Reshaping a minibinder against adenine methyltransferase

A lone tyrosine supplies the only aromatic ring in this site on adenine methyltransferase. It lies on a strand, beside a helix that presents leucine, methionine and alanine next to several acidic side chains. The binder is a helical miniprotein of 64 residues. All structures here are computed, and every change in binding reflects how a prediction rates the variant's interface, with nothing measured.

The target sequence is: MNTSFERAKNSTDEWYTPRYIIDALGEFDTDPCSPMVPPFKTANTMYNKENDGLVQEWVGRVWLNPPYSRPLINKFIERMVKHNNGIALVFNRLDSKLFQEQLLDKATSMLIMKGRIKFLRDSGEQGGSAGCGSVLFAFGEENDLSLMASGIEGKYIQLK

The starting binder sequence is: MPSLEELSKLAVAVYRGLRARASPDLARRLDDIYRRYRAARPKTGEEVLAYIREMHAAFLEAIQ

Co-folded model of the target and the binder:
Amino acid sequence: MNTSFERAKNSTDEWYTPRYIIDALGEFDTDPCSPMVPPFKTANTMYNKENDGLVQEWVGRVWLNPPYSRPLINKFIERMVKHNNGIALVFNRLDSKLFQEQLLDKATSMLIMKGRIKFLRDSGEQGGSAGCGSVLFAFGEENDLSLMASGIEGKYIQLK
Amino acid sequence: MPSLEELSKLAVAVYRGLRARASPDLARRLDDIYRRYRAARPKTGEEVLAYIREMHAAFLEAIQ
């Protein structure tokens, strides 16, 4: 079912990835969806809303924590599929067309994270857990290997 | 293709990451693969990647 409340989910579009996740997965070269004021560096090159990461060059290993506005999330995920070198962090939406057709069908592996991530916003807005669990999708062999070896709690599943 | 240096760092990271939480059986397999890797001192990225893939396969078998 489509979540018609995505417009009211201000905190989900700007939720920050906890540092331990990035540290466990190694160094990334590009983050095309950085918050405006990131609490730490996720990649060597970081683009934000003012840069429009979709028109920028994606170099090397990409860390993707996409915005959840419907047209943008699709475009970023499709771009990652074509780039095929990186890791995407998304909410577990098994029923969604995006999840099935672009993530499950195209990624190399996935990790269904145990528990719910406690994200933080830079602006100091309300806290709270995500409405659902999170999944890491690896695109390309190097990222699959990093995900497998990361030690992040969850269920690792080889997809290809 | 990642460079030989990048793949060599990945081999260490994969071994240590998997070893830290391995069951006794997986640990013995990982230790054997890693000892062979270290003794071989591979000189190409392809050779290094072959050892990484052995550790990957051992892990996949262990979680089946």
């Amino acid at each position: 079912m489509n979540t018609s409340f995505e417009r009211a989910k201000n905190s989900t579009d700007e939720w920050y990835t906890p540092r331990y996740i990035i540290d466990a997965l190694g160094e990334f070269d590009t983050d095309p969806c950085s918050p405006m004021v990131p609490p730490f560096k996720t990649a060597n090159t970081m683009y934000n809303k003012e840069n429009d990461g979709l028109v920028q060059e994606w170099v090397g290993r990409v860390w993707l924590n996409p915005p959840y506005s419907r047209p943008l999330i699709n475009k970023f995920i499709e771009r990652m599929v074509k780039h095929n070198n990186g890791i995407a962090l998304v909410f577990n939406r098994l029923d969604s067309k995006l999840f099935q057709e672009q993530l499950l069908d195209k990624a190399t592996s996935m990790l269904i994270m145990k528990g719910r991530i406690k994200f933080l916003r830079d602006s100091g807005e309300q806290g709270g857990s995500a409405g659902c669990g999170s999944v890491l999708f690896a695109f390309g062999e190097e990222n699959d290997l990093s995900l497998m070896a990361s030690g992040i709690e969850g269920k690792y599943i080889q997809l290809k | 293709m990642p460079s030989l240096e990048e793949l060599s760092k990945l081999a260490v990271a994969v071994y240590r990451g998997l070893r830290a939480r391995a069951s006794p059986d997986l640990a013995r397999r990982l230790d054997d693969i890693y000892r062979r890797y270290r003794a071989a001192r591979p000189k190409t990225g392809e050779e290094v990647l072959a050892y990484i893939r052995e550790m990957h396969a051992a892990f996949l078998e262990a979680i089946q």

The binder meets the target with its first and third helices. On the first, L10, V14 and L18 rest against target L145, A149 and M148 respectively, while R21 hydrogen bonds to the backbone of target G151. On the third, L49 touches target E141, R53 forms a salt bridge with that same glutamate, and I52 meets target L145. Binder H56 lies over target L145 and M148 and hydrogen bonds to Y156 and Q158. Binder F59 covers target M148 and Y156, and binder L60 also reaches that tyrosine.

Each round alters the best design so far, called the parent, and is judged against it.

Round 1 combines L10->M and R21->L in the first helix, and predicted binding is reduced. The variant cannot be placed on the target with confidence. Methionine is more flexible than the leucine that meets target L145, and a leucine side chain cannot make arginine's hydrogen bond to target G151. Either change could be responsible, and neither is kept.

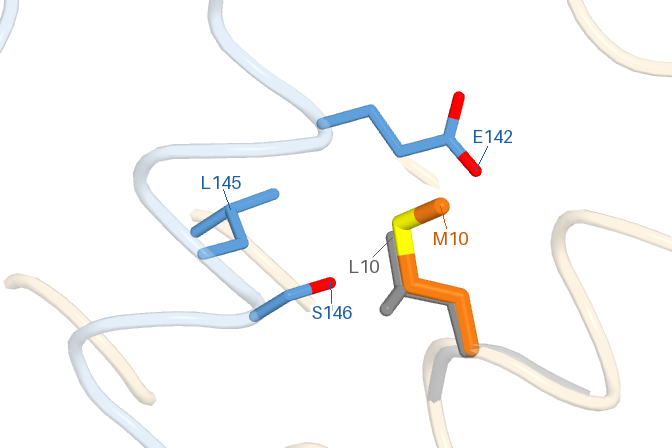
L10->M is laid onto the parent's pose near target E142, L145 and S146, with the old side chain gray, the new one orange and target residues blue. Throughout, dashed lines are the polar contacts of just the one model drawn; the text goes by what most predictions agree on, which may be fewer bonds.

Round 2 tries L18->I in the first helix, and predicted affinity rises. Both side chains rest on target M148, so the contacts alone do not explain the gain. Isoleucine branches closer to the backbone and may present the same nonpolar bulk in a better shape. This variant becomes the parent.

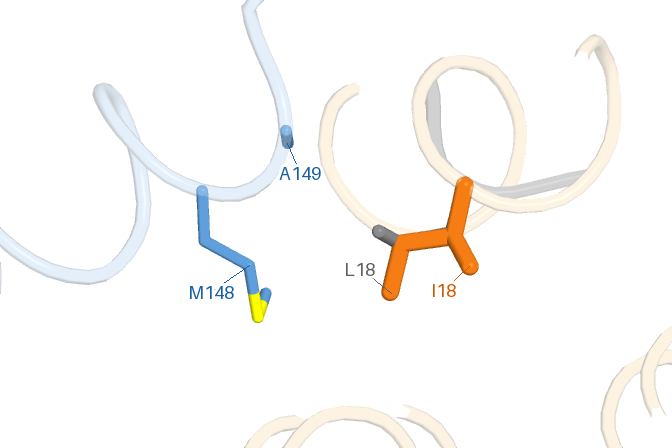
L18->I is shown beside target M148 and A149.

In round 3, H56->N in the third helix is predicted to be very harmful. The parent's histidine lies against target L145 and M148, whereas the variant has no reliable binding geometry. Asparagine is short and polar, and probably covers these two hydrophobic residues poorly.

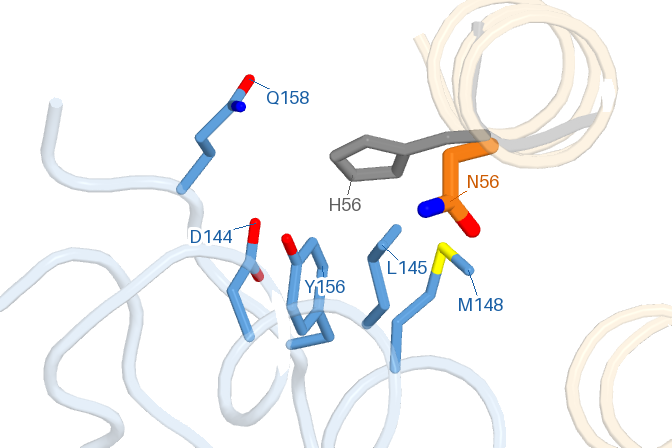
H56->N is overlaid on the parent's pose among target D144, L145, M148, Y156 and Q158.

Round 4 pairs P2->H, in the binder's opening loop, with L49->Y in the third helix. The result is a much poorer predicted binder. In the parent, P2 only grazes target E142, and L49 just brushes target E141 and L145. The variant's placement is uncertain. Larger rings may crowd this edge of the interface, though the two effects cannot be separated.

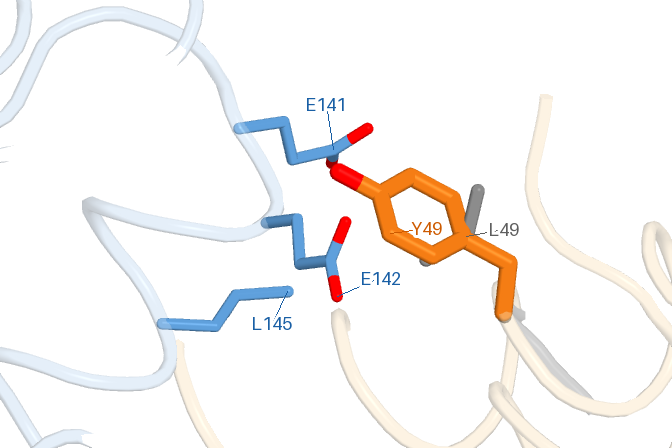
L49->Y is laid onto the parent's pose beside target E141, E142 and L145.

Round 5 makes the substitution L10->H, and predicted affinity falls sharply. The binder's leucine sits against target L145, and with histidine no trustworthy arrangement emerges. A flat, polar ring is probably a poor replacement in a contact between two aliphatic side chains.

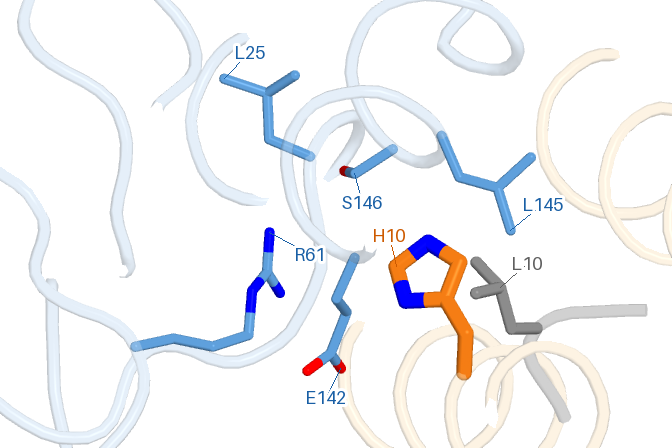
L10->H is shown with target L25, R61, E142, L145 and S146.

Round 6 joins L10->R with H56->I, and the predicted effect is strongly negative. Both original residues touch target L145, with H56 also reaching M148, and the variant has no dependable fit. Arginine brings charge to a nonpolar contact, while isoleucine has less reach than histidine and no polar group. Either or both may account for the loss.

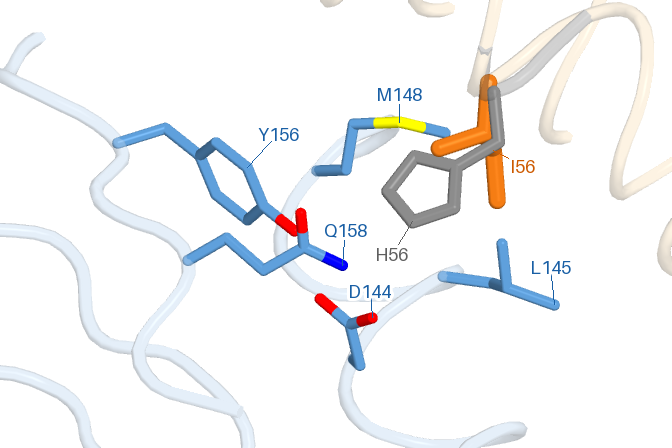
H56->I is superimposed on the parent's pose near target D144, L145, M148, Y156 and Q158.

With L60->M in round 7, predicted binding is greatly reduced. In the current parent this third-helix leucine leans on target Q158, and the methionine variant cannot be positioned reliably. The contacts offer no clear reason for so large a response to a mild exchange, although leucine's compact, branched shape may matter.

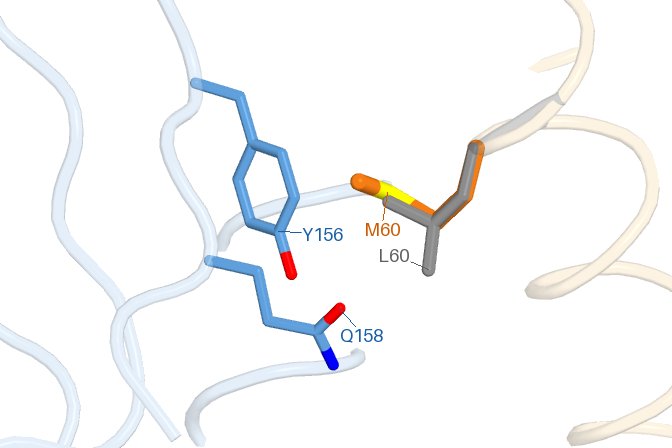
L60->M is laid onto the parent's pose next to target Y156 and Q158.

Round 8 tests L10->F, which gives a far poorer predicted binder. The leucine's contact with target L145 gives way to an uncertain complex. Phenylalanine is hydrophobic too, so that property alone seems insufficient at binder position 10. Its ring may be too large or too rigid for the space.

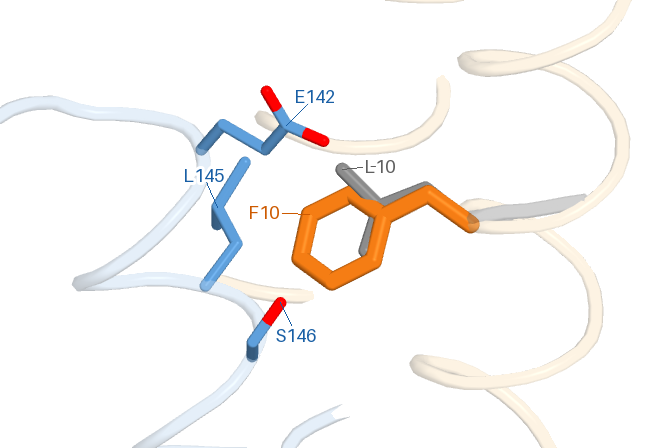
L10->F is overlaid on the parent's pose by target E142, L145 and S146.

Round 9 introduces A13->E in the first helix, and predicted affinity drops steeply. The alanine makes only glancing contact with target A149, and the variant has no well-defined placement. Glutamate adds bulk and negative charge facing an already acidic site, and either could be unfavorable.

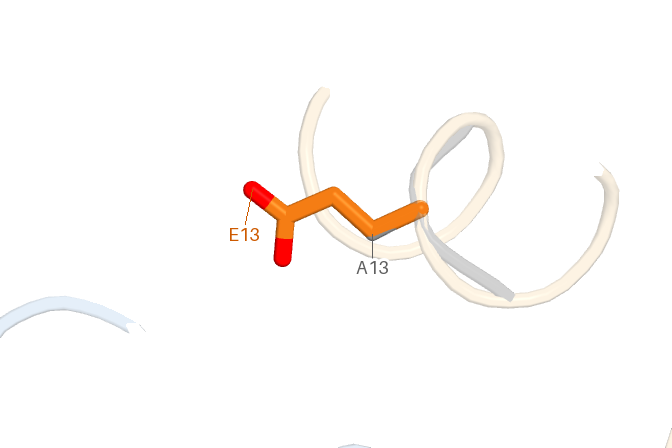
A13->E is laid onto the parent's pose, with no target residue near enough to be drawn.

In round 10, F59->V in the third helix has a strongly negative predicted effect. Phenylalanine spans target M148 and Y156, while the valine variant yields no credible complex. The likely explanation is reach, since a small branched side chain cannot bridge the target's helix and strand as an aromatic ring can.

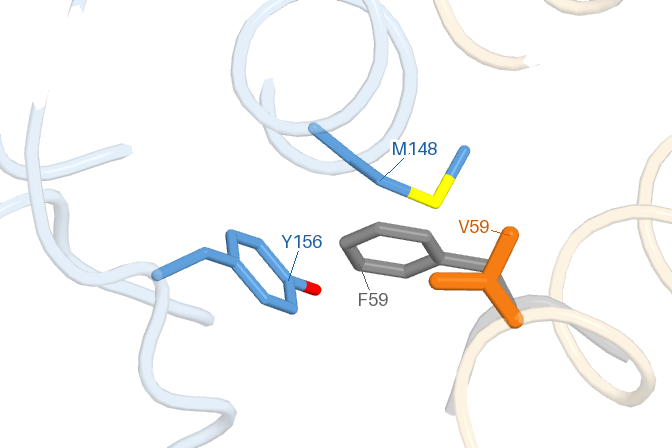
F59->V is superimposed on the parent's pose beside target M148 and Y156.

Round 11 makes I63->V near the end of the third helix, and predicted binding is reduced. Isoleucine just reaches target Y156, whereas valine, one carbon smaller, keeps no consistent contact with the target. Even this light touch may contribute.

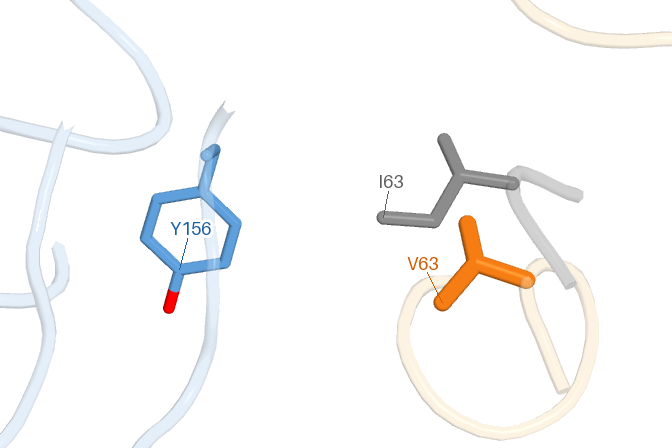
I63->V is shown with target Y156.

Round 12 tries L49->Q, which is predicted to be very harmful. The leucine only skims target E141 and L145, yet the variant's position on the target becomes doubtful. Such slight contacts hardly explain the loss. Leucine may help shelter the hydrophobic patch or support the binder's own fold.

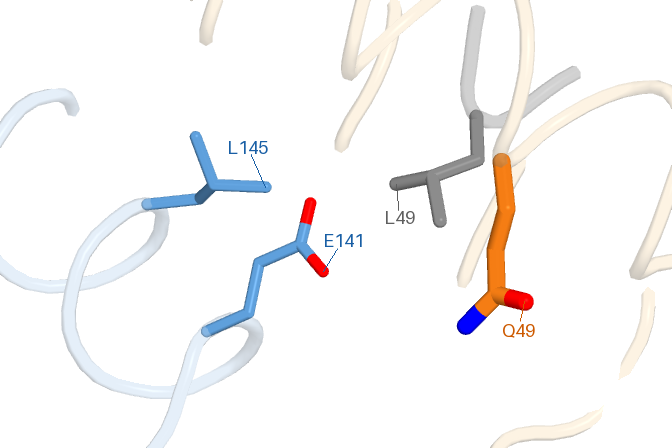
L49->Q is shown near target E141 and L145.

Round 13 makes H56->K, and predicted binding is greatly improved. Lysine retains the histidine's contacts with target L145 and M148, and adds a salt bridge to D144 and a hydrogen bond to Q158. Its hydrocarbon stem can lie across the nonpolar residues while its charged tip reaches polar partners beyond them. Asparagine and isoleucine lack that combination, which plausibly explains the contrast. K56 joins I18 in the new parent.

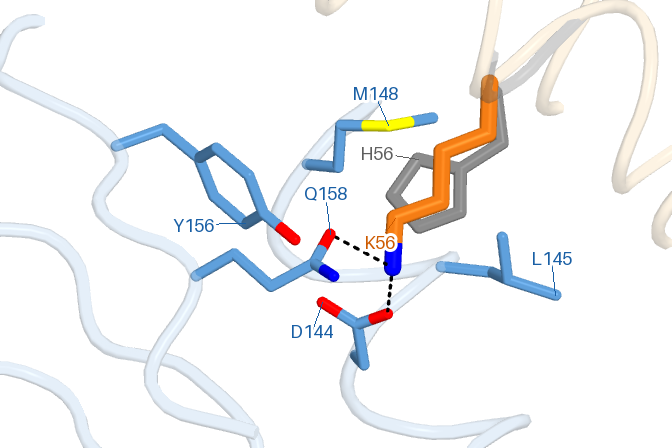
H56->K is shown among target D144, L145, M148, Y156 and Q158.

Round 14 combines E6->R in the first helix with I52->L in the third, and the predicted effect is positive. The glutamate has no lasting target contact, but arginine forms a salt bridge with target D29. Leucine at binder position 52 meets target L145 as isoleucine does, and elsewhere binder R21 gains packing against target G151. Reversing a negative charge near an acidic surface is an appealing explanation, but neither substitution is tested alone. Both are carried forward.

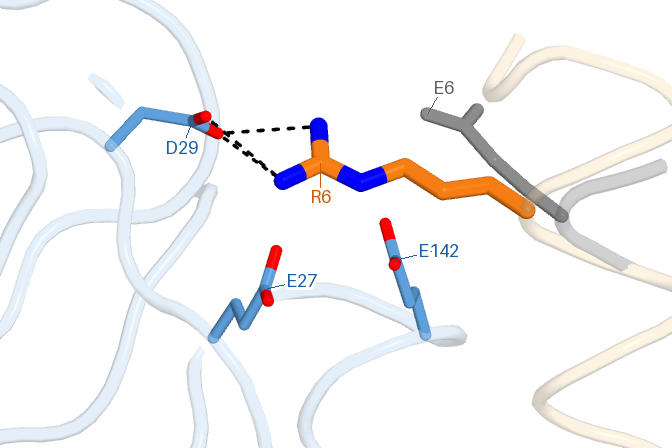
E6->R is shown with target E27, D29 and E142.

In round 15, K56->I makes predicted affinity fall a long way. The variant has no reliable placement, and isoleucine cannot reproduce lysine's bonds to target D144 and Q158. Nonpolar contact with target L145 and M148 thus appears to be only part of this position's job.

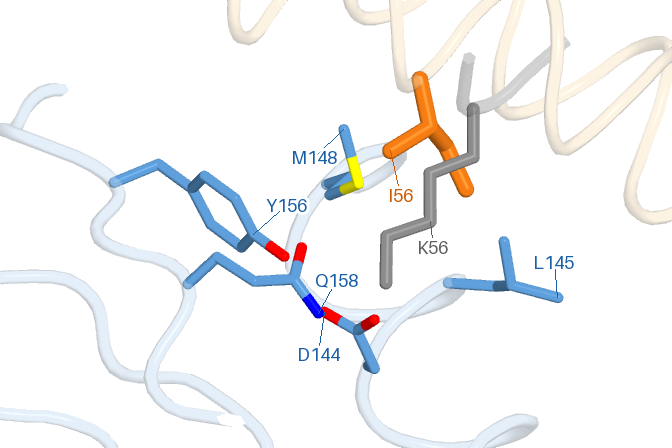
K56->I is laid onto the parent's pose among target D144, L145, M148, Y156 and Q158.

Round 16 pairs V14->H with F59->M, producing a much poorer predicted binder. Histidine still touches target L145 and A149, as valine does, while methionine keeps target M148 but loses Y156. Binder I18 also loses its contact with target M148, and binder R21 with target G151. The larger histidine may push the first helix away, and the missing phenyl ring may leave the tyrosine uncovered, but their shares are unknown.

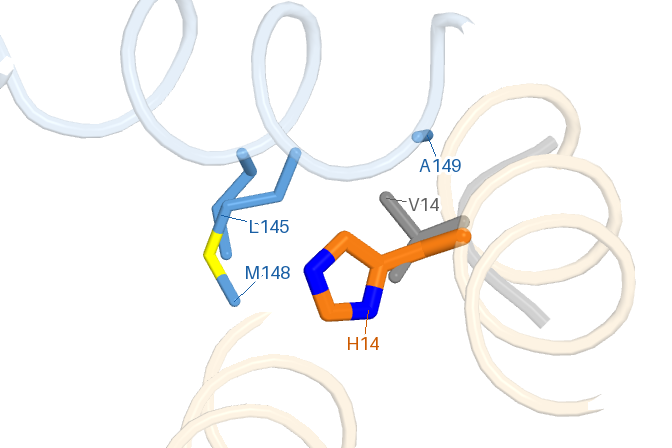
V14->H is shown beside target L145, M148 and A149.

Round 17 tests L10->I, and the predicted effect is negative. In this parent, leucine contacts target E142, L145 and S146. Isoleucine retains only E142, and a new contact between binder R6 and that glutamate evidently does not compensate. The exchange predicted to help at position 18 does the opposite here, suggesting that the preferred branching depends on the local surface.

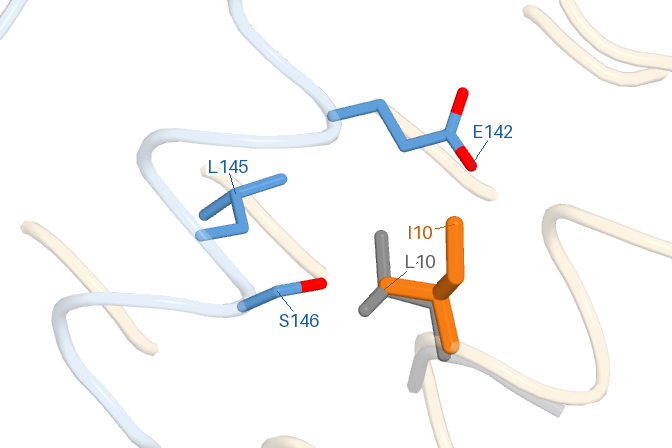
L10->I is shown with target E142, L145 and S146.

After L52->E in round 18, predicted binding is essentially unchanged. Glutamate rests on target L145 just as leucine does, perhaps using its methylene groups while its charge points toward solvent. With no gain, the parent keeps leucine.

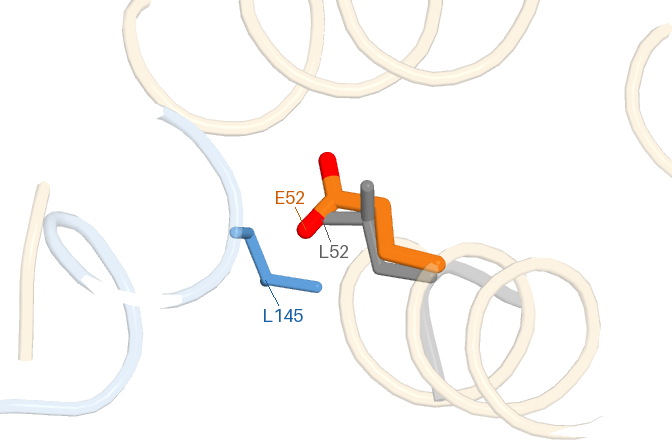
L52->E is shown next to target L145.

Round 19 makes R21->S, which is predicted to be harmless, though no better. Arginine lies against target G151, and serine has no persistent target contact, so this peripheral interaction seems dispensable. The parent retains arginine.

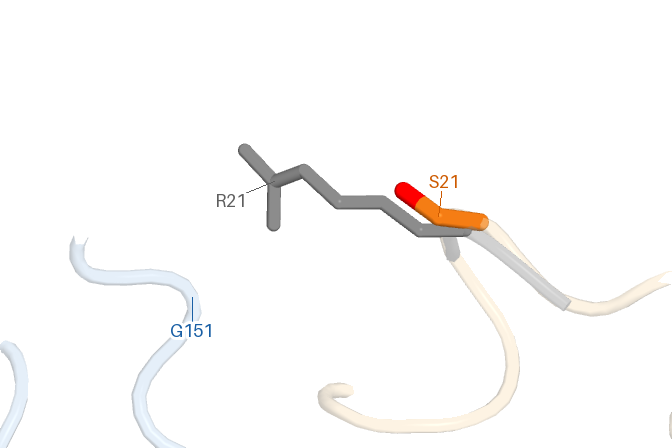
R21->S is shown near target G151.

The best design overall comes from round 14 and carries E6->R, L18->I, I52->L and H56->K. Its predicted binding is far better than that of the starting design, and its interface is modelled with confidence.

Its sequence is: MPSLERLSKLAVAVYRGIRARASPDLARRLDDIYRRYRAARPKTGEEVLAYLREMKAAFLEAIQ

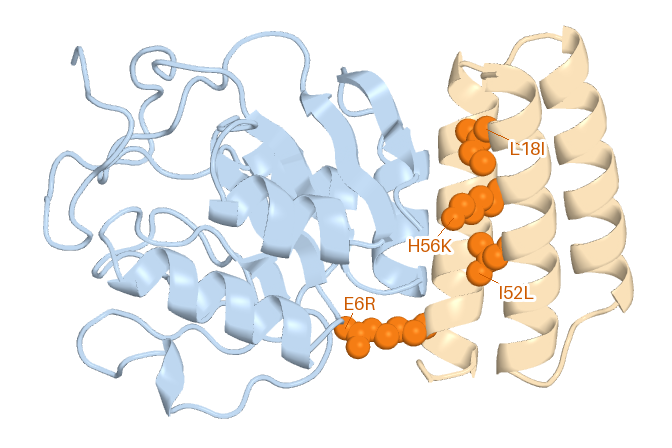
The whole final complex is shown with the target pale blue, the binder pale orange and the side chains that differ from the start as orange spheres.

For this target, the predictions favor a binder that closely covers L145, M148, A149 and Y156 and offers positive charges to the acidic residues nearby. Binder position 56 does both best with lysine, whose stem and tip each find partners. Position 10 favors leucine over every alternative tried, position 18 prefers isoleucine to leucine, and position 59 favors a phenylalanine spanning target M148 and Y156. Binder V14 completes the nonpolar face, while R6 and R53 pair with target D29 and E141, although none of these three is tested in isolation.

The predictions also favor keeping binder A13 small and uncharged and retaining L49, L60 and I63, however modest their contacts look. They disfavor rings or altered branching at position 10, a short polar or purely hydrophobic side chain at 56, and a small one at 59. The clearest room for variation is at binder positions 52 and 21, where glutamate and serine respectively leave predicted binding about the same.